The surface covered by the binder lay on a chemoreceptor zinc-binding domain-containing protein from Nitrospira. It was formed by helical stretches from near either end of the chain, together with a short loop, and it mixed aliphatic side chains with small polar and basic ones. The binder was a nanobody (VHH) of 116 residues.

The target sequence, possibly a single domain of the protein, was: MSNIIEQIDKAIGAHGAWKVKLRQNIDGTLALVPAEVGVDNRCEFGKWLYSLAGTPAASDPYYKEILELHKAFHKVAATVVTKVQSGDKPGAEASIGLKGDYTAASSKLTAKMMEWKRTAPKAA

The starting binder was: QLQLVESGGGLVQAGGSMRLSCAASGSIISYTMGWHRQAPGKQRELVAAIQGGLPDYDDSVKGRFTISRDNTKNTVYLQMNSLKVEDTAVYYCARAYYYNYNFQYWGQGTQVTVSS

Residues were numbered sequentially along each chain, without an antibody numbering scheme. All structures and effects on binding were computational judgements drawn from predicted interfaces, and none was measured. Each candidate carried one or more swaps and was compared with the best design so far, called the reference, from which it was built.

Once G52A+Y97I was made, the predicted interaction with the target was strengthened. The starting binder had no reliable placement, whereas this candidate settled with I97 of CDR3 against target M114 and A52 of CDR2 grazing target V20. An aliphatic side chain was a plausible partner for methionine, and alanine may have stiffened CDR2, but the contributions could not be separated. Both swaps entered the reference.

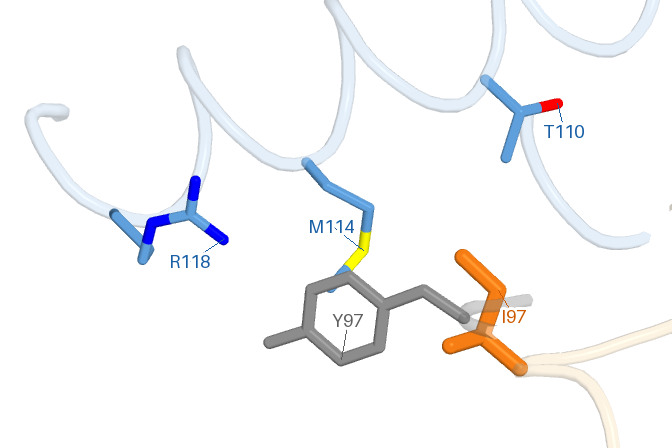
Y97I is shown near target T110, M114 and R118, with the old side chain in gray, the new one in orange and target residues in blue. Each close-up shows one of several predicted models, with close polar atoms joined by dashes; a bond that most other predictions lack is treated as absent in the text.

When D56Q+Y101G was applied, binding was expected to weaken greatly. In the reference, D56 of CDR2 formed a salt bridge with target K19 and lay against target L98, while Y101 of CDR3 hydrogen-bonded to the same lysine and covered target L98 and T103. With both the charge and the ring removed, the binder could no longer be placed with confidence. Either loss could have been responsible.

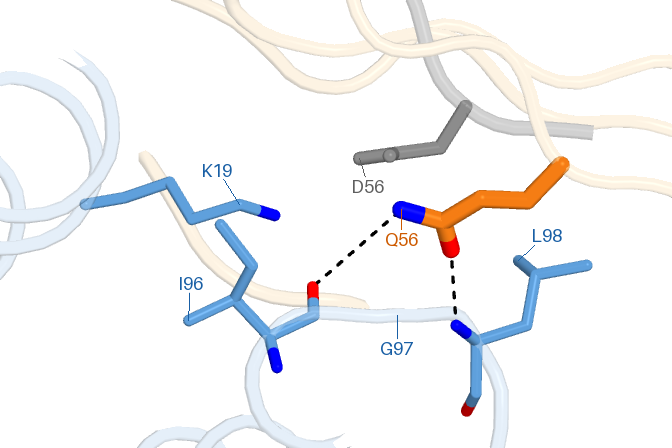
D56Q is shown with target K19, I96, G97 and L98.

For D56N, the predicted outcome was a loss of affinity. Asparagine had nearly the size and shape of aspartate but could not form its salt bridge with target K19, and again no dependable binding mode emerged. So conservative a swap suggested that the negative charge itself mattered at this position.

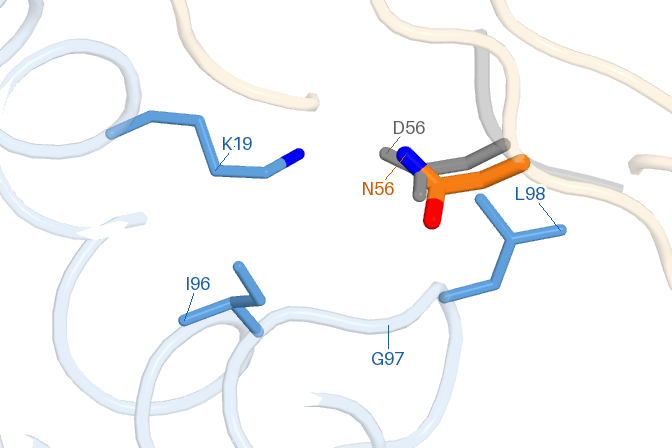
D56N appears beside target K19, I96, G97 and L98.

The Q104D variant roughly kept its computed affinity. Neither glutamine nor aspartate at this CDR3 position made lasting contact with the target, so the added charge presumably had no partner. The reference stayed as it was.

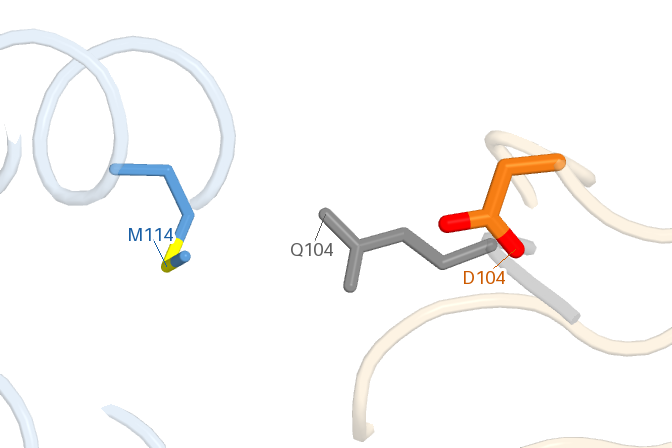
Q104D is drawn with target M114.

With A52I+Y98N in place, the modelled binder appeared roughly to match the reference, and neither swap was kept. Binder I52 only brushed target V20, as alanine had. In CDR3, Y98 had rested on target I12 and G13, whereas N98 lay against I12 and G16 and hydrogen-bonded to the I12 backbone. Elsewhere, binder D56 traded its salt bridge with target K19 for a hydrogen bond to the target L98 backbone, binder I97 reached target I12, binder N100 hydrogen-bonded to target T110, and binder L54 left target V20. The gains and losses may have cancelled.

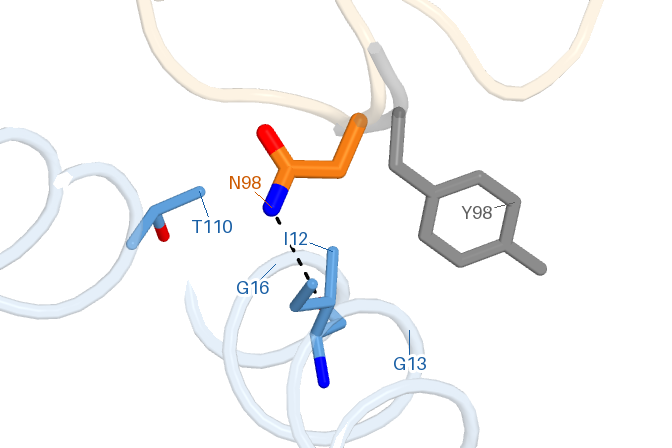
Y98N is shown among target I12, G13, G16 and T110.

The predicted effect of L54M+D56M+Y57M on binding was strongly negative. These CDR2 swaps replaced a leucine lying on target V20 and R23, the aspartate paired with target K19, and a tyrosine at the edge of target L98. No reliable complex remained. Given the D56N result, losing the carboxylate probably contributed, although the other flexible methionines may have added to the damage.

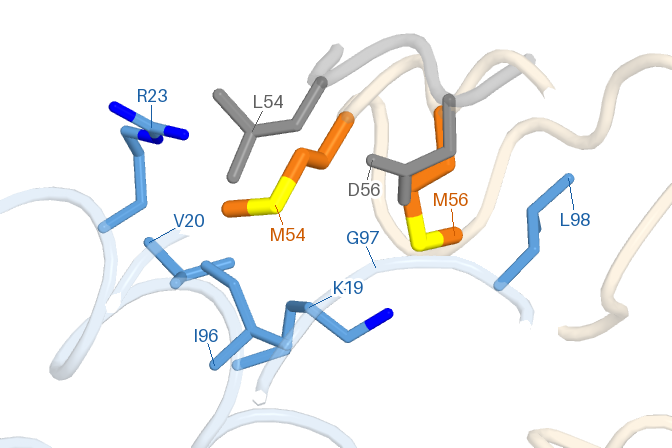
D56M and L54M are shown with target K19, V20, R23 and L98.

Once N100Y+Q104F was made, the computed interaction was largely preserved, and the reference was retained. In CDR3, N100 had only skimmed target I12 and T110, whereas Y100 pressed against I12, G16 and T110 and hydrogen-bonded to the backbone of I12 and G16. Binder F104 found no steady partner, and binder L54 lost its contact with target V20. A richer set of local contacts thus brought no evident net benefit.

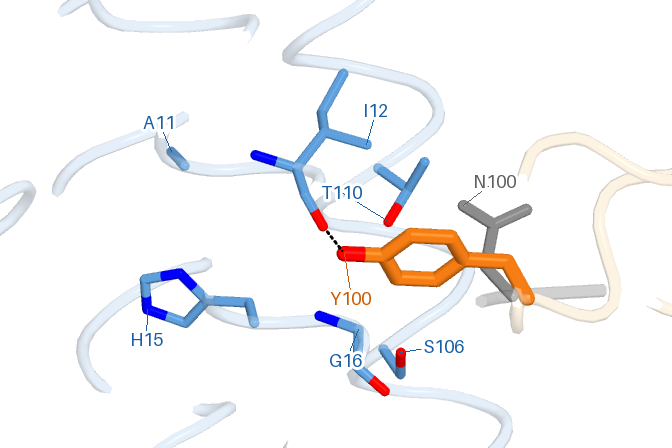
N100Y is drawn near target I12, H15, G16 and T110.

When I97E was applied, binding was expected to strengthen. Like isoleucine, the glutamate lay against target M114, but it also formed a salt bridge with target R118. Its methylene groups probably served the methionine while its carboxylate reached the arginine one helical turn away. The backbone of binder Y101 also gained a hydrogen bond to target S107, while binder Q51 lost one to target K19. E97 was carried forward.

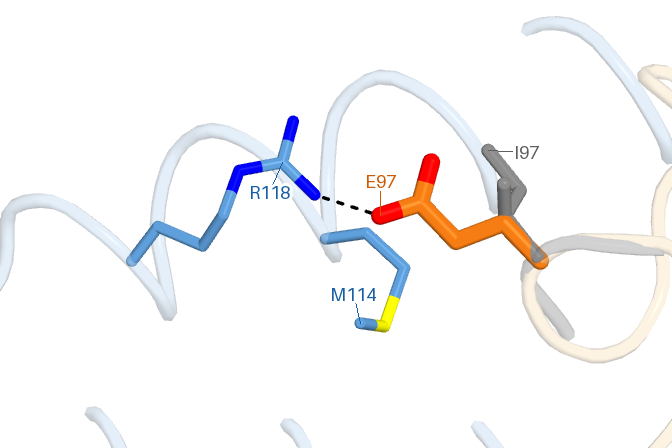
I97E is shown with target M114 and R118, with the old binder laid onto the new pose.

For L54I, the predicted outcome was a gain of affinity. In the current reference, L54 contacted target K19 and V20; isoleucine kept both and added R23, while binder D56 came to rest on target G97. Branching nearer the backbone may have given a closer fit to the nonpolar patch formed by the valine and the stems of the basic side chains. This candidate became the reference.

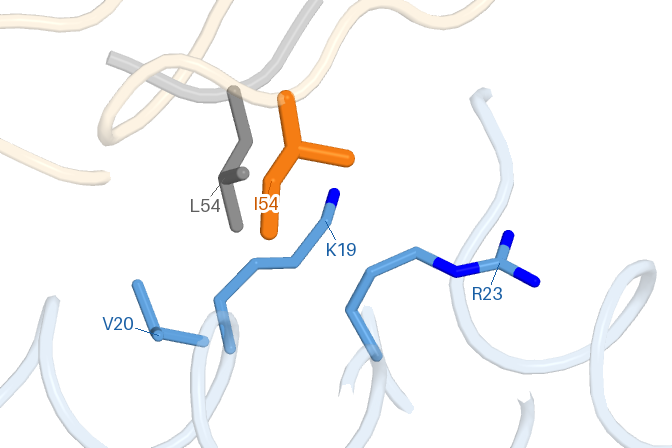
L54I appears with target K19, V20 and R23.

The Q51E+Y98N variant was predicted to lose affinity. In CDR2, E51 turned a marginal contact with target K19 into a salt bridge. Binder N98, however, touched only target I12, where the tyrosine had spanned I12 and M114. The lost nonpolar coverage may have outweighed the new charge pair in this setting, and the swaps were not adopted.

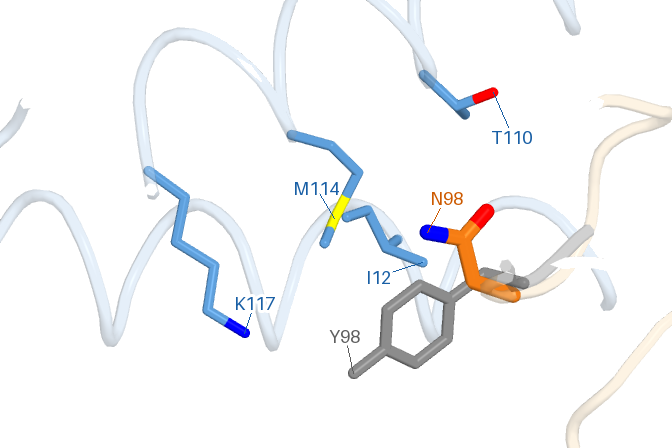
Y98N is shown near target I12, T110, M114 and K117.

With I54D in place, the binder appeared to fall far below the reference in predicted affinity. The aspartate stayed against target R23 and formed a salt bridge with it, as did binder D56, but the packing on target K19 and V20 disappeared. Binder A52 also left target G16, and binder E97 lost its salt bridge with target R118. Charge pairing seemed a poor substitute for hydrophobic fit here, perhaps because the whole binder sat differently.

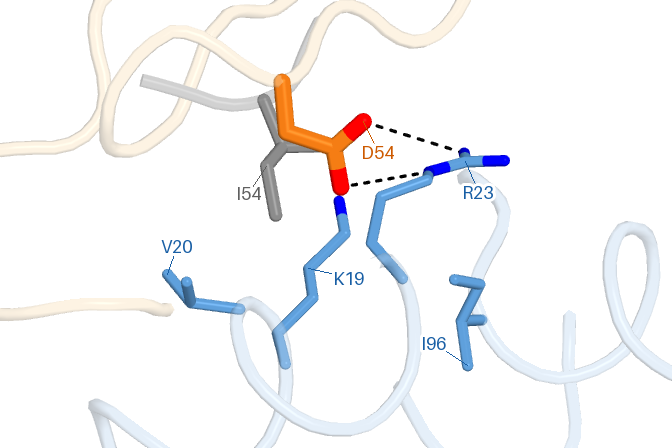
I54D is drawn with target K19, V20, R23 and I96.

The computed effect of N100G on binding was negative. Binder N100 by now rested on target S107, whereas glycine made no persistent contact, and binder A52 again withdrew from target G16. Removing the side chain probably cost some packing and may have loosened CDR3, so the reference kept its asparagine.

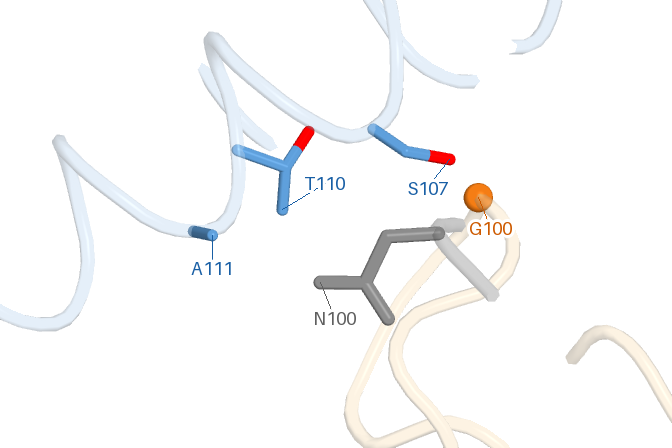
N100G is shown beside target S107, T110 and A111.

Once I29A+Q51I+E97Y was made, the predicted interaction was undermined. Position 29 in CDR1 had no steady contact before or after, and position 51 remained at the fringe of target K19. Binder Y97 kept target M114, added I12 and hydrogen-bonded to D9, but gave up the salt bridge with R118. Binder N100, N102 and Q104 gained contacts with target T110, A111 and M114, respectively, while binder A52 and D56 lost those with target G16 and G97. The missing salt bridge was a likely cause, although it was not isolated.

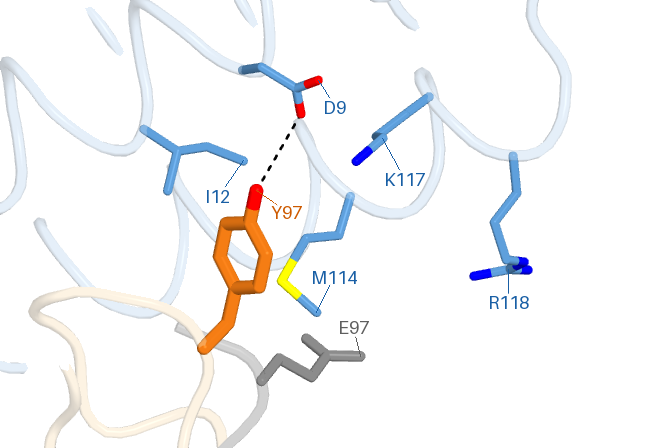
E97Y appears among target D9, I12, M114 and R118.

When D56F was applied, binding was expected to weaken sharply. The aspartate had paired with target K19 while fitting against G97 and L98 of the target loop, and with phenylalanine the binder had no trustworthy placement. The ring offered no charge and may also have been too bulky, in keeping with the other replacements of this aspartate, all of which had removed the acid.

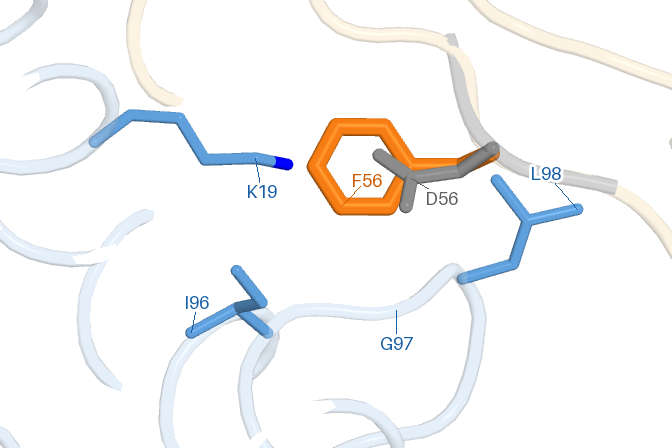
D56F is laid onto the earlier design's pose, near target K19, I96, G97 and L98.

For Y57W+Y98M+Y101M, the predicted outcome was a large loss of affinity. Binder W57 stayed peripheral to target L98, and M98 merely grazed target I12 and T110, where tyrosine had covered I12 and M114. Binder M101 retained target T103 and its backbone hydrogen bond to S107, but lay on S107 instead of L98. The contacts of binder A52 with target G16 and of binder E97 with target R118 also vanished. Flexible chains may have supported CDR3 less well than rings, though no single swap could be blamed.

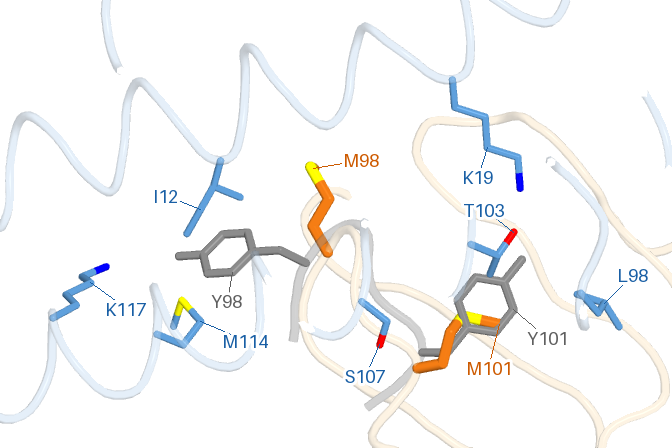
Y101M and Y98M are shown with target I12, L98, T103, S107 and M114.

The E97D+Y101F variant lost computed affinity. Binder F101 reproduced the tyrosine's contacts with target L98, T103 and S107, but D97 scarcely reached target M114 and no longer paired with R118. Binder Q51 regained a hydrogen bond to target K19, and binder D56 slipped off target G97. The contacts suggested that aspartate was too short for position 97, although a cost from the missing tyrosine hydroxyl could not be excluded.

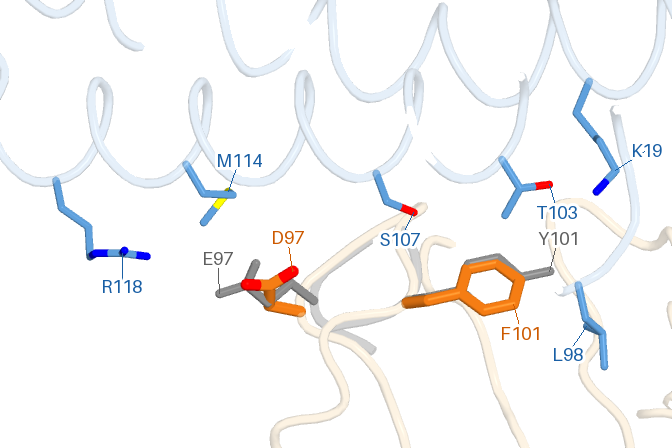
Y101F and E97D are drawn with target L98, T103, S107, M114 and R118.

With Q51E+Y98N+N100G in place, the binder was predicted to outbind the reference, and all three swaps were kept. Binder E51 replaced a faint contact with target K19 by a salt bridge, N98 held target I12 but released M114, and G100 only brushed target S107, on which asparagine had rested. Binder N102 gained a hydrogen bond to the target S107 backbone. Since Q51E+Y98N and N100G had each been unfavorable separately, their effects were not additive. Glycine may have let CDR3 settle differently once the bulky ring at position 98 was gone.

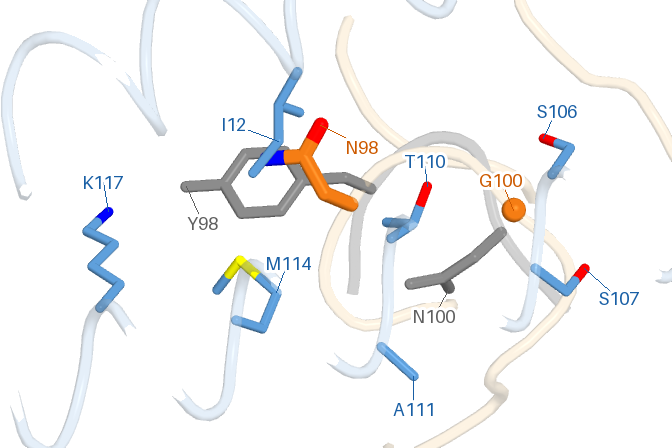
Y98N and N100G are shown near target I12, S107, T110 and M114.

The predicted effect of I54D on binding in this new reference was negative. The aspartate lay against target K19 and R23 and formed salt bridges with them, and binder D56 also paired with R23, but the contact with target V20 was lost. The penalty was milder than before, yet the added charge pairs again seemed unable to repay the loss of nonpolar packing.

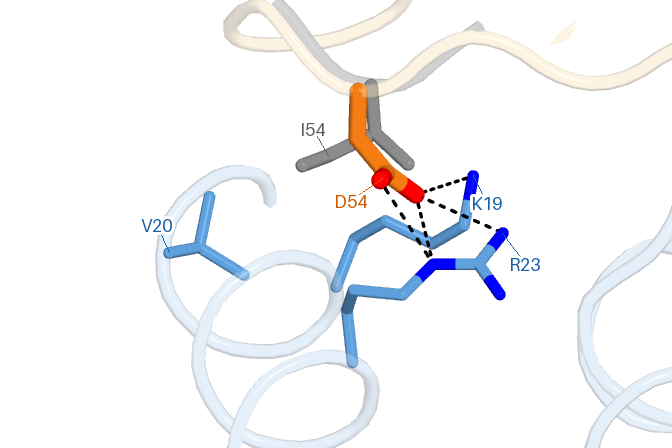
I54D appears beside target K19, V20 and R23.

Once I54Y was made, the modelled interaction was severely undermined. Tyrosine still contacted target V20 and R23 but no longer lay on K19. A large, flat ring may have fitted this patch less well than a compact branched chain, although the contacts alone did not explain so large a loss.

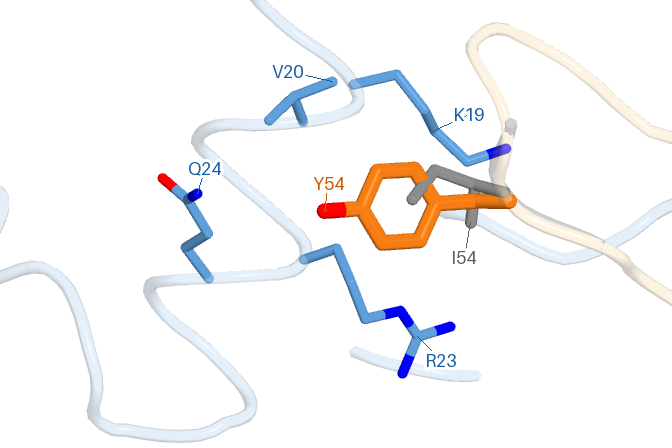
I54Y is shown with target K19, V20, R23 and Q24.

The best design overall carried Q51E+G52A+L54I+Y97E+Y98N+N100G relative to the start. It had a confidently modelled interface and was predicted to bind far better than the starting nanobody.

Its sequence was: QLQLVESGGGLVQAGGSMRLSCAASGSIISYTMGWHRQAPGKQRELVAAIEAGIPDYDDSVKGRFTISRDNTKNTVYLQMNSLKVEDTAVYYCARAENYGYNFQYWGQGTQVTVSS

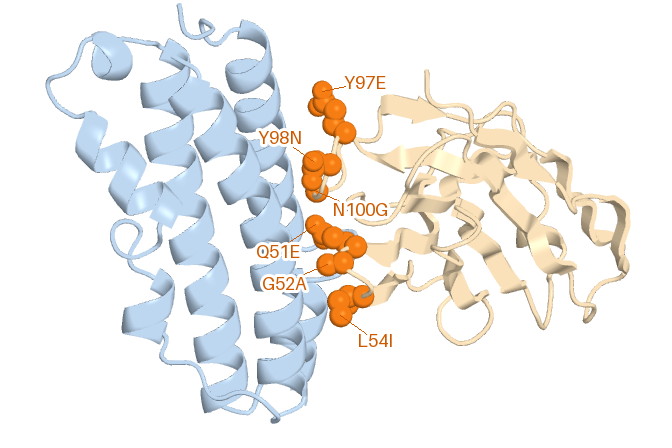
The whole final complex is shown with the target in pale blue, the binder in pale orange and the side chains that differ from the start as orange spheres.

Taken together, the predictions favored a binder that met the target's basic residues with acids while keeping the neighboring nonpolar surface covered. In CDR2, this meant aspartate at position 56, paired with target K19 beside the target loop, and isoleucine at 54, lying across target K19, V20 and R23. Binder A52 sat against target G16, while the untested binder residues D58 and framework L46 engaged target K99 and L98, respectively. In CDR3, the predictions favored glutamate at 97, long enough to lie on target M114 and reach R118. Binder Y99 covered target I12 and G16, and Y101 covered target L98 and T103, although neither ring was tested alone. Binder E51, N98 and G100 were favored as a set, and position 104 appeared tolerant.

The predictions argued against removing the acid at binder position 56, shortening or neutralizing the one at 97, placing aspartate or tyrosine at 54, and replacing several interface tyrosines at once. They favored a new salt bridge chiefly where the surrounding fit was preserved or the neighboring residues changed with it.